The target is a cupin domain-containing protein from Alphaproteobacteria, possibly just one domain of it. Its site combines arginine-rich strands with a loop of mostly small or nonpolar residues.

Target sequence: MEFRRRTLDKGAAIGPHRIDHDEVYQVVTGEGEVTSDGVTRRVGAGTTVYLYSGASVGIAQRGTRPLALVVAYPLAAPVR

The binder, an antibody Fv, starts as: VH: QVQLQESGAEVMKPGASVKISCKATGYTSTNNDIEWMKQRPGGGLEYIGEIDIDDGSAYYNEKFKGKATFTADTSSNTAYMQLSSLTSEDSAVYYCARGDGVPEYWGQGTTLTVSS VL: DIELTQSPATLSVTPGDSVSLSCRASQSVDTGLHWYQQKSHEPPRLLIKYAKELESGIPSRFSGSGSGTDFTLSINSVETEDFGMYFCGQTWQKPSTFGGGTKLEIK

The two are predicted to dock like this:
């Protein structure tokens, strides 16, 4: 399991990209919008989002504060 | 405000190793990744891979595994790419780049010449 | 890897002409396709991100369109500073890949 921190400053966004593993976003502070496969949902502090492998994922900061979140995903199994 | 400053041009002999630096200044809002690209004369751009400056995690394009090695110094906000076992095929301009999911800010490029 | 094919390889025009440059992906990249300009001995300059979003500081004569596999960069009324190389690049799926480029040159 890998955990990474991400912070989107006011007005920042990461556009659509395909994820290669399941991912969890845990919003720590701020507000934003997560778009997955064309469906957009508002997120805020305490929100947890589960995203499935192969999904189109984008995320945008909203509101007046930076959007801070933790991204968690499994490490790939060892391959010979 | 965001600037990437690469180390200067290098002339190297075959079989040597070289380390190229990329110092980032200015605040980036969403990611700590530095991406590396190669461009041979008259050729297109090739993505080598990327490194997160804060935790050192790296992704390598399979084509460059064993050729390129990324390191970073978080305190100086500097990424490094080492190229090993140099051949004439490694002669190129190397760019570092940064941005929010897309390479938006680019270094000035480091010209590497490998000659006997 | 996702291959990006640009056409034409060279486009010769007179300032004031309007032009379109094509980029075709070997499989869908959704909207994760970007356009760059590169002049001699300079790094690439991002023009359009995510197919159609104009980068800050880029003149409005540049525009992008498309999704999936077929993308177009349009330049309305080419100016003398627009001559150079144009590349598409995709960040939809790793490894990121770039097209071979289109040279925009003065006729």
């Amino acid at each position: 399991m890998e955990f990474r921190r991400r912070t989107l400053d006011k007005g920042a966004a990461i556009g659509p990209h395909r994820i290669d593993h399941d991912e969890v976003y845990q919003v720590v502070t701020g507000e934003g919008e997560v778009t997955s496969d064309g469906v957009t949902r508002r997120v805020g502090a305490g929100t947890t989002v589960y995203l499935y492998s192969g999904a189109s994922v984008g995320i945008a900061q909203r509101g007046t504060r930076p959007l801070a979140l933790v991204v968690a995903y499994p490490l790939a199994a060892p391959v010979r | 405000q965001v600037q990437l400053q690469e180390s200067g041009a290098e002339v190297m002999k075959p079989g040597a190793s070289v380390k190229i630096s990329c110092k980032a200044t200015g605040y980036t809002s969403t990611n700590n990744d530095i991406e590396w690209m190669k461009q041979r004369p008259g050729g297109g751009l090739e993505y080598i891979g990327e490194i997160d400056i804060d935790d050192g995690s790296a992704y390598y394009n399979e084509k460059f595994k064993g050729k390129a090695t990324f390191t970073a110094d978080t305190s100086s906000n500097t990424a490094y790419m080492q190229l090993s076992s140099l051949t004439s095929e490694d002669s190129a301009v190397y760019y570092c780049a940064r941005g929010d999911g897309v390479p938006e800010y680019w270094g000035q490029g480091t010209t590497l010449t490998v000659s006997s | 890897d996702i291959e990006l094919t640009q056409s034409p390889a060279t486009l010769s025009v007179t300032p004031g002409d309007s032009v379109s440059l094509s980029c075709r992906a070997s499989q869908s990249v959704d909207t994760g396709l970007h356009w760059y300009q590169q002049k001699s001995h300079e790094p690439p300059r991002l023009l359009i991100k995510y197919a159609k979003e104009l980068e800050s500081g880029i003149p409005s004569r540049f525009s992008g369109s498309g999704s999936g596999t077929d993308f177009t960069l349009s330049i309305n009324s080419v100016e003398t500073e627009d001559f150079g190389m144009y590349f598409c690049g995709q960040t939809w799926q790793k490894p990121s890949t770039f097209g071979g480029g289109t040279k925009l040159e003065i006729k």

All structures here are computed, so read every effect on binding as a prediction, not a measurement. Binder residues are marked VH or VL, and all others belong to the target. Numbering is sequential along each chain. Each round starts from the best design so far, and swaps carry forward only where stated.

What does VL Gln93Glu do, given that this CDR-L3 glutamine hydrogen-bonds to the target's Arg18?

Prediction: The design ranks higher, and the swap is kept. Glutamate forms a salt bridge with Arg18, probably helping by adding a complementary charge with little change in shape.

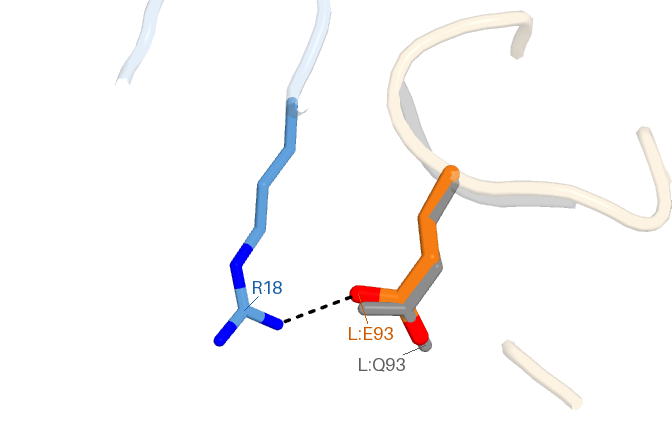
VL Gln93Glu beside Arg18, with the old side chain gray, the new one orange and target residues blue. In every panel, a dashed line is a polar contact in that particular model; some don't hold up in repeat predictions, and the text doesn't count them.

What if VH Ser29Tyr replaces a serine that hydrogen-bonds to Asp9, while VL Glu93Arg replaces the partner of Arg18?

Prediction: The effect is strongly negative, and no reliable pose emerges. Repulsion between the arginines is a plausible cause, but a bulky tyrosine beside Asp9 could also contribute.

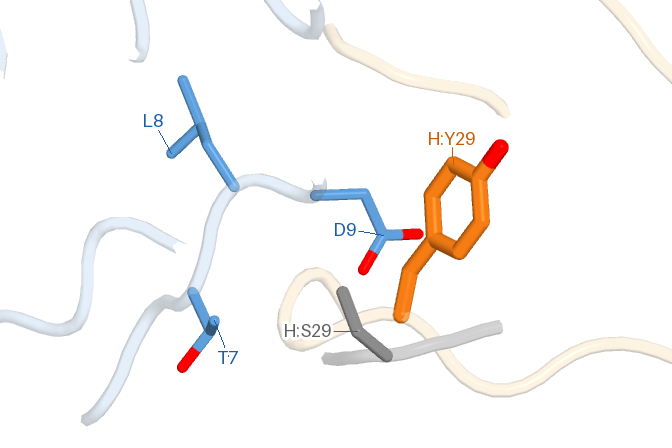
VH Ser29Tyr laid onto the earlier pose, with Thr7, Leu8 and Asp9.

In CDR-L2, VL Tyr50 rests against Gly15 and Pro16 and hydrogen-bonds to the Gly15 backbone. How does VL Tyr50Leu fare?

Prediction: It ranks far lower, with no dependable placement on the target. Leucine lacks both the flat ring and the hydroxyl, which may explain the loss.

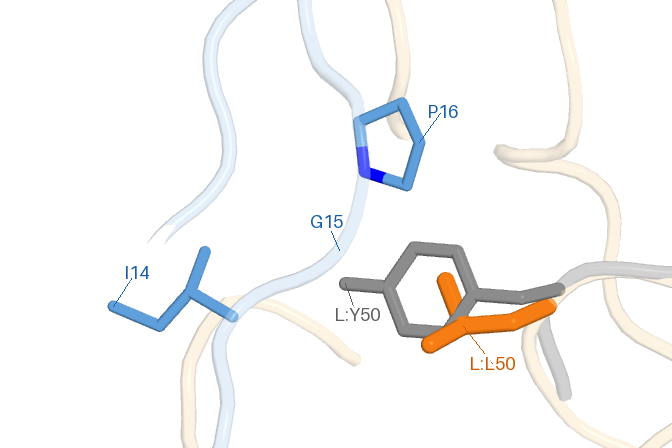
VL Tyr50Leu laid onto the earlier pose, with Ile14, Gly15 and Pro16.

What comes of VH Asn32Tyr, at a CDR-H1 position with no consistent target contact?

Prediction: The swap is predicted to be advantageous and carries forward. The tyrosine only grazes Arg6, so the contacts do not explain the gain.

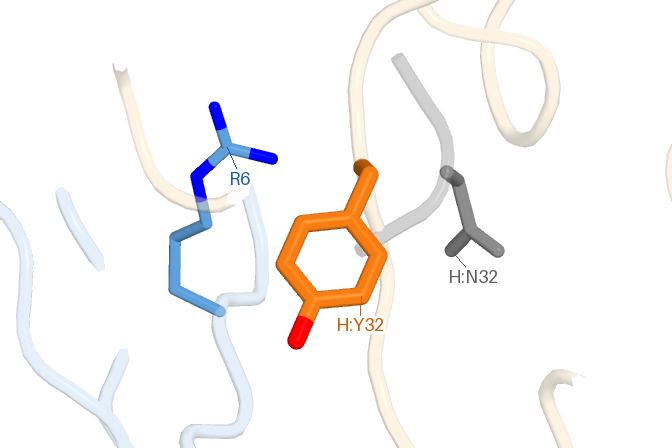
VH Asn32Tyr with Arg6.

VH Asp55 forms a salt bridge with Arg4 near the like-charged Glu2, and VL Thr31 brushes Pro16. What follows from VH Asp55Trp plus VL Thr31Leu?

Prediction: The pair ranks lower. Tryptophan lies against Phe3 and Arg5, while leucine makes no lasting contact. Arg4 loses its bridges to VH Asp55 and VH Asp52 but gains one to VH Glu50, and VH Ser57 picks up contacts with Glu2 and the Phe3 backbone. This rearrangement may be a poor trade, though neither swap is tested alone.

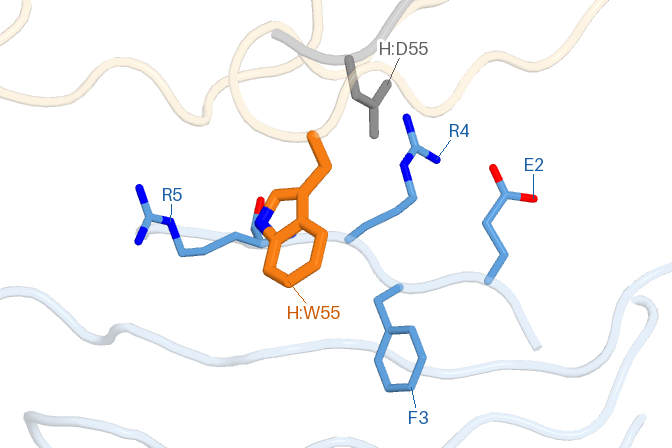
VH Asp55Trp with Glu2, Phe3, Arg4 and Arg5.

What happens when VL Tyr50Ser replaces the ring over Gly15 and Pro16?

Prediction: The swap is severely damaging in the model, leaving the pose uncertain. Serine has a hydroxyl but is probably too short to reach Gly15 or cover Pro16.

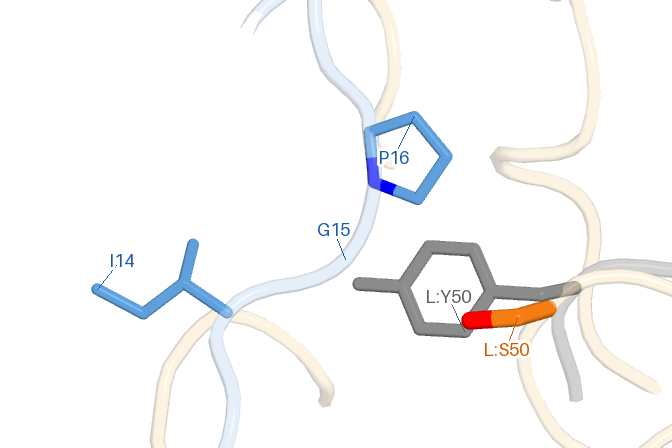
VL Tyr50Ser with Ile14, Gly15 and Pro16.

VH Ala58 has no stable target contact, and VL Glu93 pairs with Arg18. How do VH Ala58Thr and VL Glu93Lys fare together?

Prediction: They rank far lower, without a trustworthy pose. Both designs with a positive charge at VL 93 suggest repulsion from Arg18, although each includes a second swap.

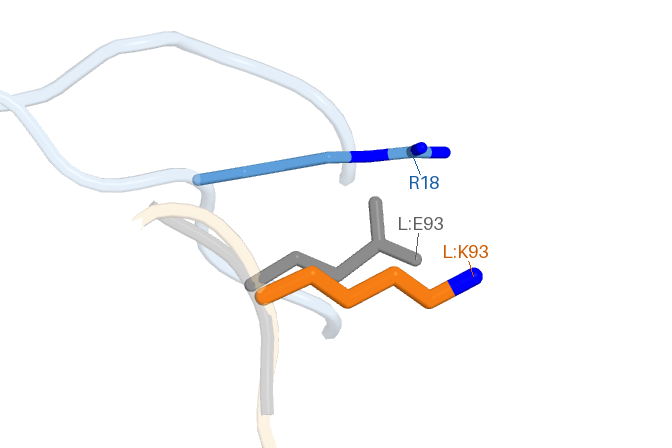
VL Glu93Lys with Arg18.

What about VL Tyr50Trp, which enlarges the ring that meets Gly15 and Pro16?

Prediction: The effect is negative, though milder than with leucine or serine. Tryptophan covers Ile14, Gly15 and Pro16 but loses the backbone hydrogen bond. An aromatic face seems to supply only part of what tyrosine offers.

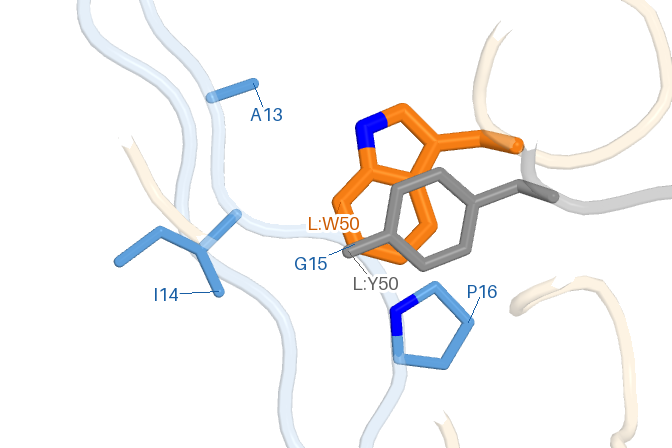
VL Tyr50Trp with Ala13, Ile14, Gly15 and Pro16.

In CDR-L1, VL Thr31 lightly touches Pro16. What does VL Thr31Ala do?

Prediction: It is predicted to be highly damaging, and the binder cannot be placed reliably. The faint original contact does not account for so large a loss.

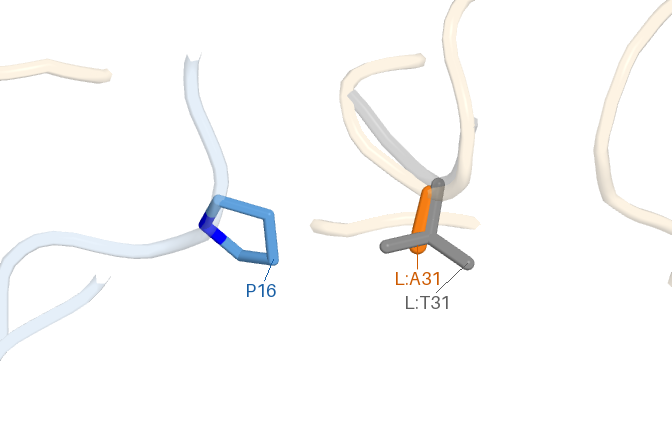
VL Thr31Ala laid onto the earlier pose, with Pro16.

And VL Thr31Arg, which puts a long, charged side chain at that same spot by Pro16?

Prediction: This also ranks far lower, with no clear pose. Threonine may help shape its own loop, though the contacts do not show this.

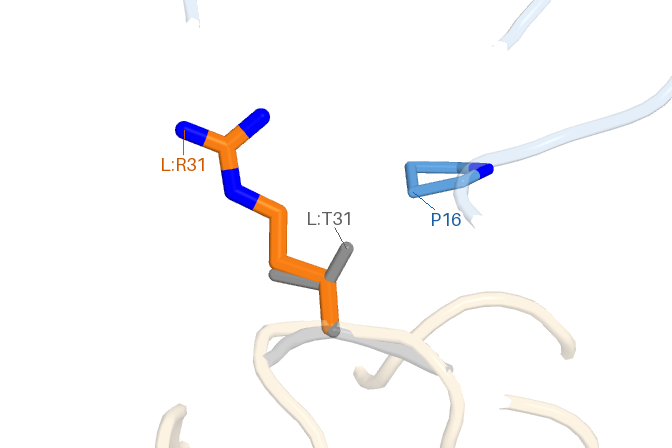
VL Thr31Arg laid onto the earlier pose, with Pro16.

How does the design respond to VL Tyr50Thr, at the contact with Gly15 and Pro16?

Prediction: The effect is sharply negative, and the pose is unresolved. Like serine, threonine presumably holds its hydroxyl too close to the main chain and offers no broad packing face.

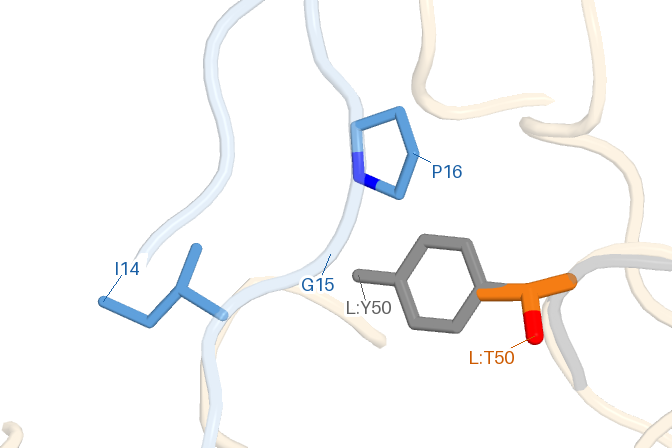
VL Tyr50Thr laid onto the earlier pose, with Ile14, Gly15 and Pro16.

In CDR-H3, VH Asp100 skims Ala12, Ala13 and Ile14. What comes of VH Asp100Leu?

Prediction: The design ranks far higher and becomes the best design so far. Leucine settles against Leu8, Ala12, Ala13 and Ile14, a nonpolar patch that likely suits it because burying a charged aspartate is costly. VH Thr28 and VH Thr30 also gain hydrogen bonds to Asp9, and VH Asp55 no longer sits close to Glu2.

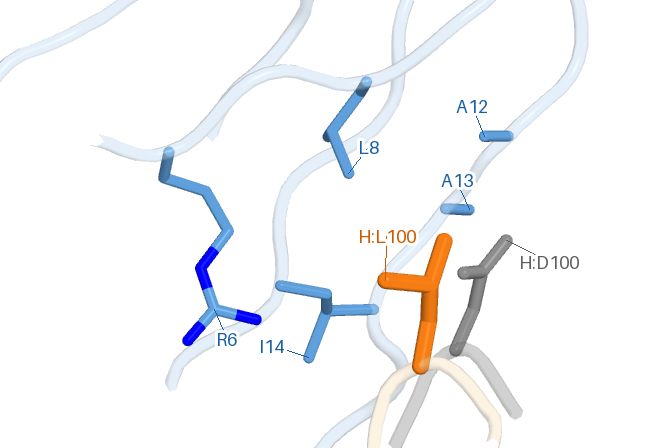
VH Asp100Leu with Arg6, Leu8, Ala12, Ala13 and Ile14.

VL Trp92 lies against Pro16, His17, Arg18 and Ser56, and its backbone hydrogen-bonds to that of Arg18. What does VL Trp92His do?

Prediction: The swap is predicted to be very damaging, and no convincing pose remains. The smaller, more polar ring probably cannot span the same surface.

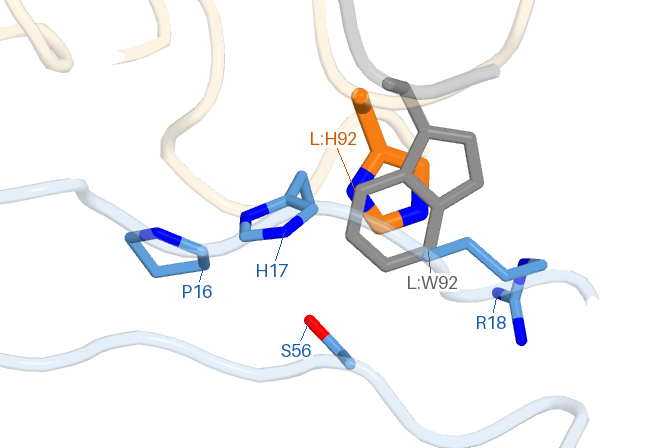
VL Trp92His with Pro16, His17, Arg18 and Ser56.

What if VH Asp55Glu lengthens a CDR-H2 acid that pairs with Arg4?

Prediction: It is tolerated, ranking about the same, and is not kept. Glutamate leans on Arg5 and forms its salt bridge there instead, apparently an even exchange.

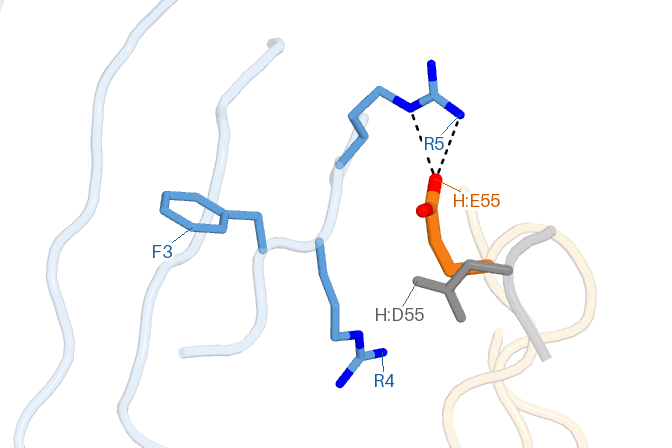
VH Asp55Glu with Phe3, Arg4 and Arg5.

How does VL Tyr50Arg compare with the tyrosine that covers Gly15 and Pro16?

Prediction: It ranks far lower. Arginine still lies along both residues but lacks the hydrogen bond to Gly15, suggesting that contact alone cannot replace the ring and its hydroxyl.

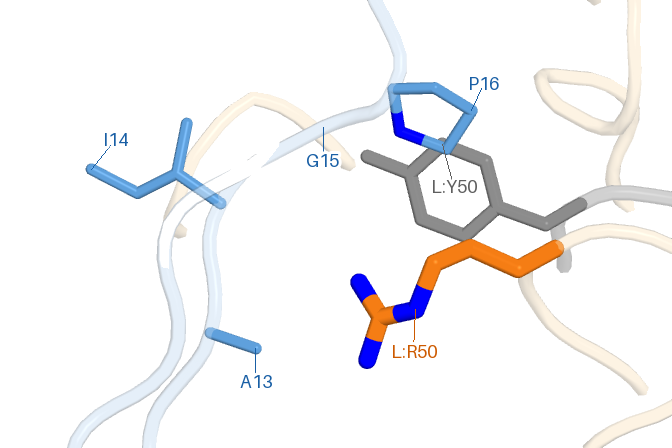
VL Tyr50Arg with Ala13, Ile14, Gly15 and Pro16.

VH Ser57 hydrogen-bonds to Glu2 and rests against Arg4, while VL Gly32 grazes Pro16. What follows from VH Ser57Arg with VL Gly32Ala?

Prediction: The predicted effect is positive, and both swaps are kept. The new arginine contacts Glu2 and Arg4, forming a salt bridge with the first despite the like charge of the second. Alanine still only grazes Pro16. Elsewhere, VH Asp52 gains a bridge to Arg6 and VH Asp33 loses one to Arg4. The Glu2 bridge may explain the gain, but the two swaps cannot be separated.

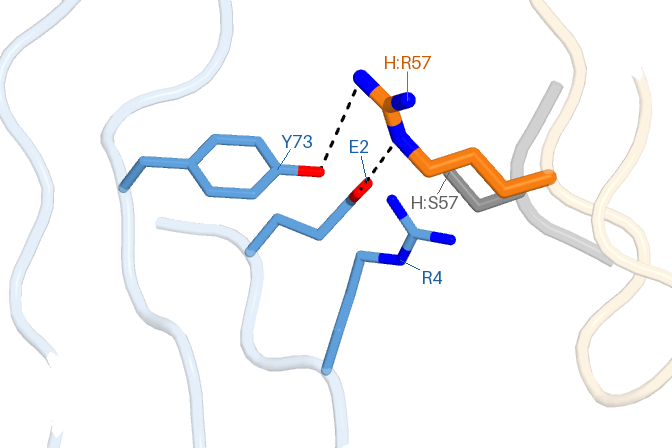
VH Ser57Arg with Glu2, Arg4 and Tyr73.

What does VH Leu100Phe do where leucine meets Leu8, Ala12, Ala13 and Ile14?

Prediction: The design ranks lower. Phenylalanine loses the Ala12 contact, and VH Thr30 comes away from Leu8. The larger, rigid ring probably fits this patch less well.

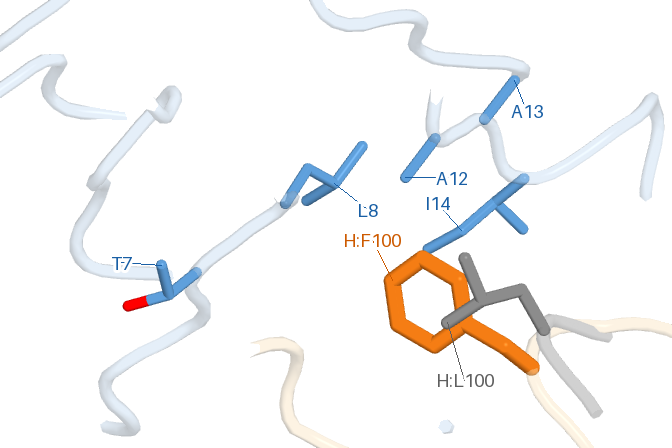
VH Leu100Phe with Thr7, Leu8, Ala12, Ala13 and Ile14.

VH Arg57 bridges to Glu2 and lies against Arg4. How does VH Arg57Lys fare?

Prediction: The effect is about neutral, so arginine stays. Lysine keeps both contacts and the salt bridge without the close approach of like charges, suggesting that either positive side chain serves.

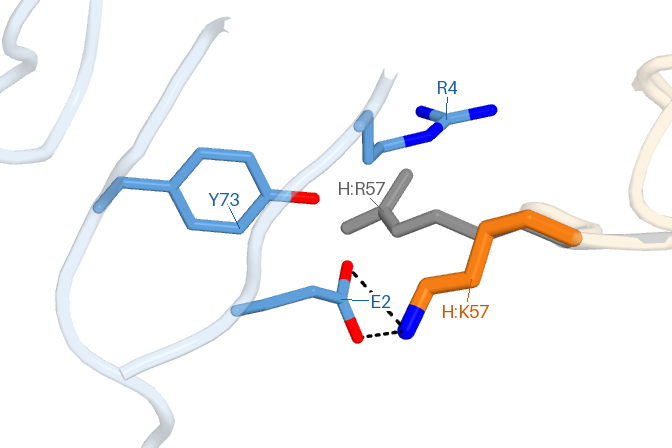
VH Arg57Lys with Glu2, Arg4 and Tyr73.

The best design overall carries VH Asn32Tyr, VH Ser57Arg, VH Asp100Leu, VL Gly32Ala and VL Gln93Glu. It ranks far higher than the start, and its interface is modelled with confidence.

Final sequence: VH: QVQLQESGAEVMKPGASVKISCKATGYTSTNYDIEWMKQRPGGGLEYIGEIDIDDGRAYYNEKFKGKATFTADTSSNTAYMQLSSLTSEDSAVYYCARGLGVPEYWGQGTTLTVSS VL: DIELTQSPATLSVTPGDSVSLSCRASQSVDTALHWYQQKSHEPPRLLIKYAKELESGIPSRFSGSGSGTDFTLSINSVETEDFGMYFCGQTWEKPSTFGGGTKLEIK

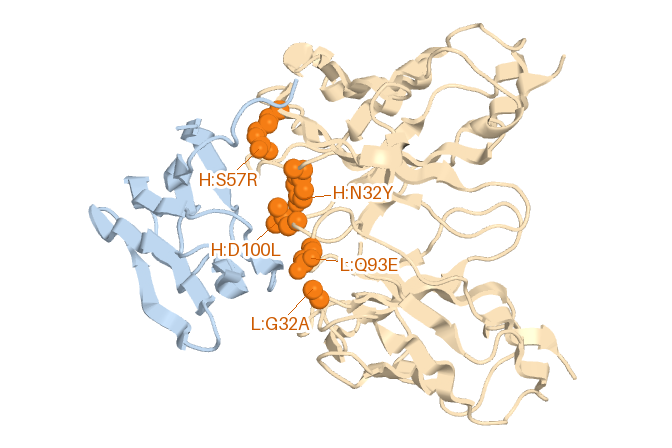
The whole final complex, with the target pale blue, the binder pale orange and side chains that differ from the start as orange spheres.

What does this target want from a binder?

Along the loop and beside it, the predictions favor well-fitted packing: leucine at VH 100 on the nonpolar patch, tyrosine at VL 50 against Gly15 and Pro16, and tryptophan at VL 92 across Pro16 to Arg18. On the strands they favor complementary charges: VL Glu93 for Arg18, acids at VH 52 and VH 55 for the arginine cluster, and probably arginine or lysine at VH 57 for Glu2. VH Thr28 through VH Asn31 add modelled hydrogen bonds to Thr7 and Asp9.

The predictions also favor VH Tyr32 and VL Thr31, for reasons the contacts leave open. They argue against replacing VL Tyr50, shrinking VL Trp92 to histidine, or using aspartate or phenylalanine at VH 100, and, less certainly, against a positive charge facing Arg18.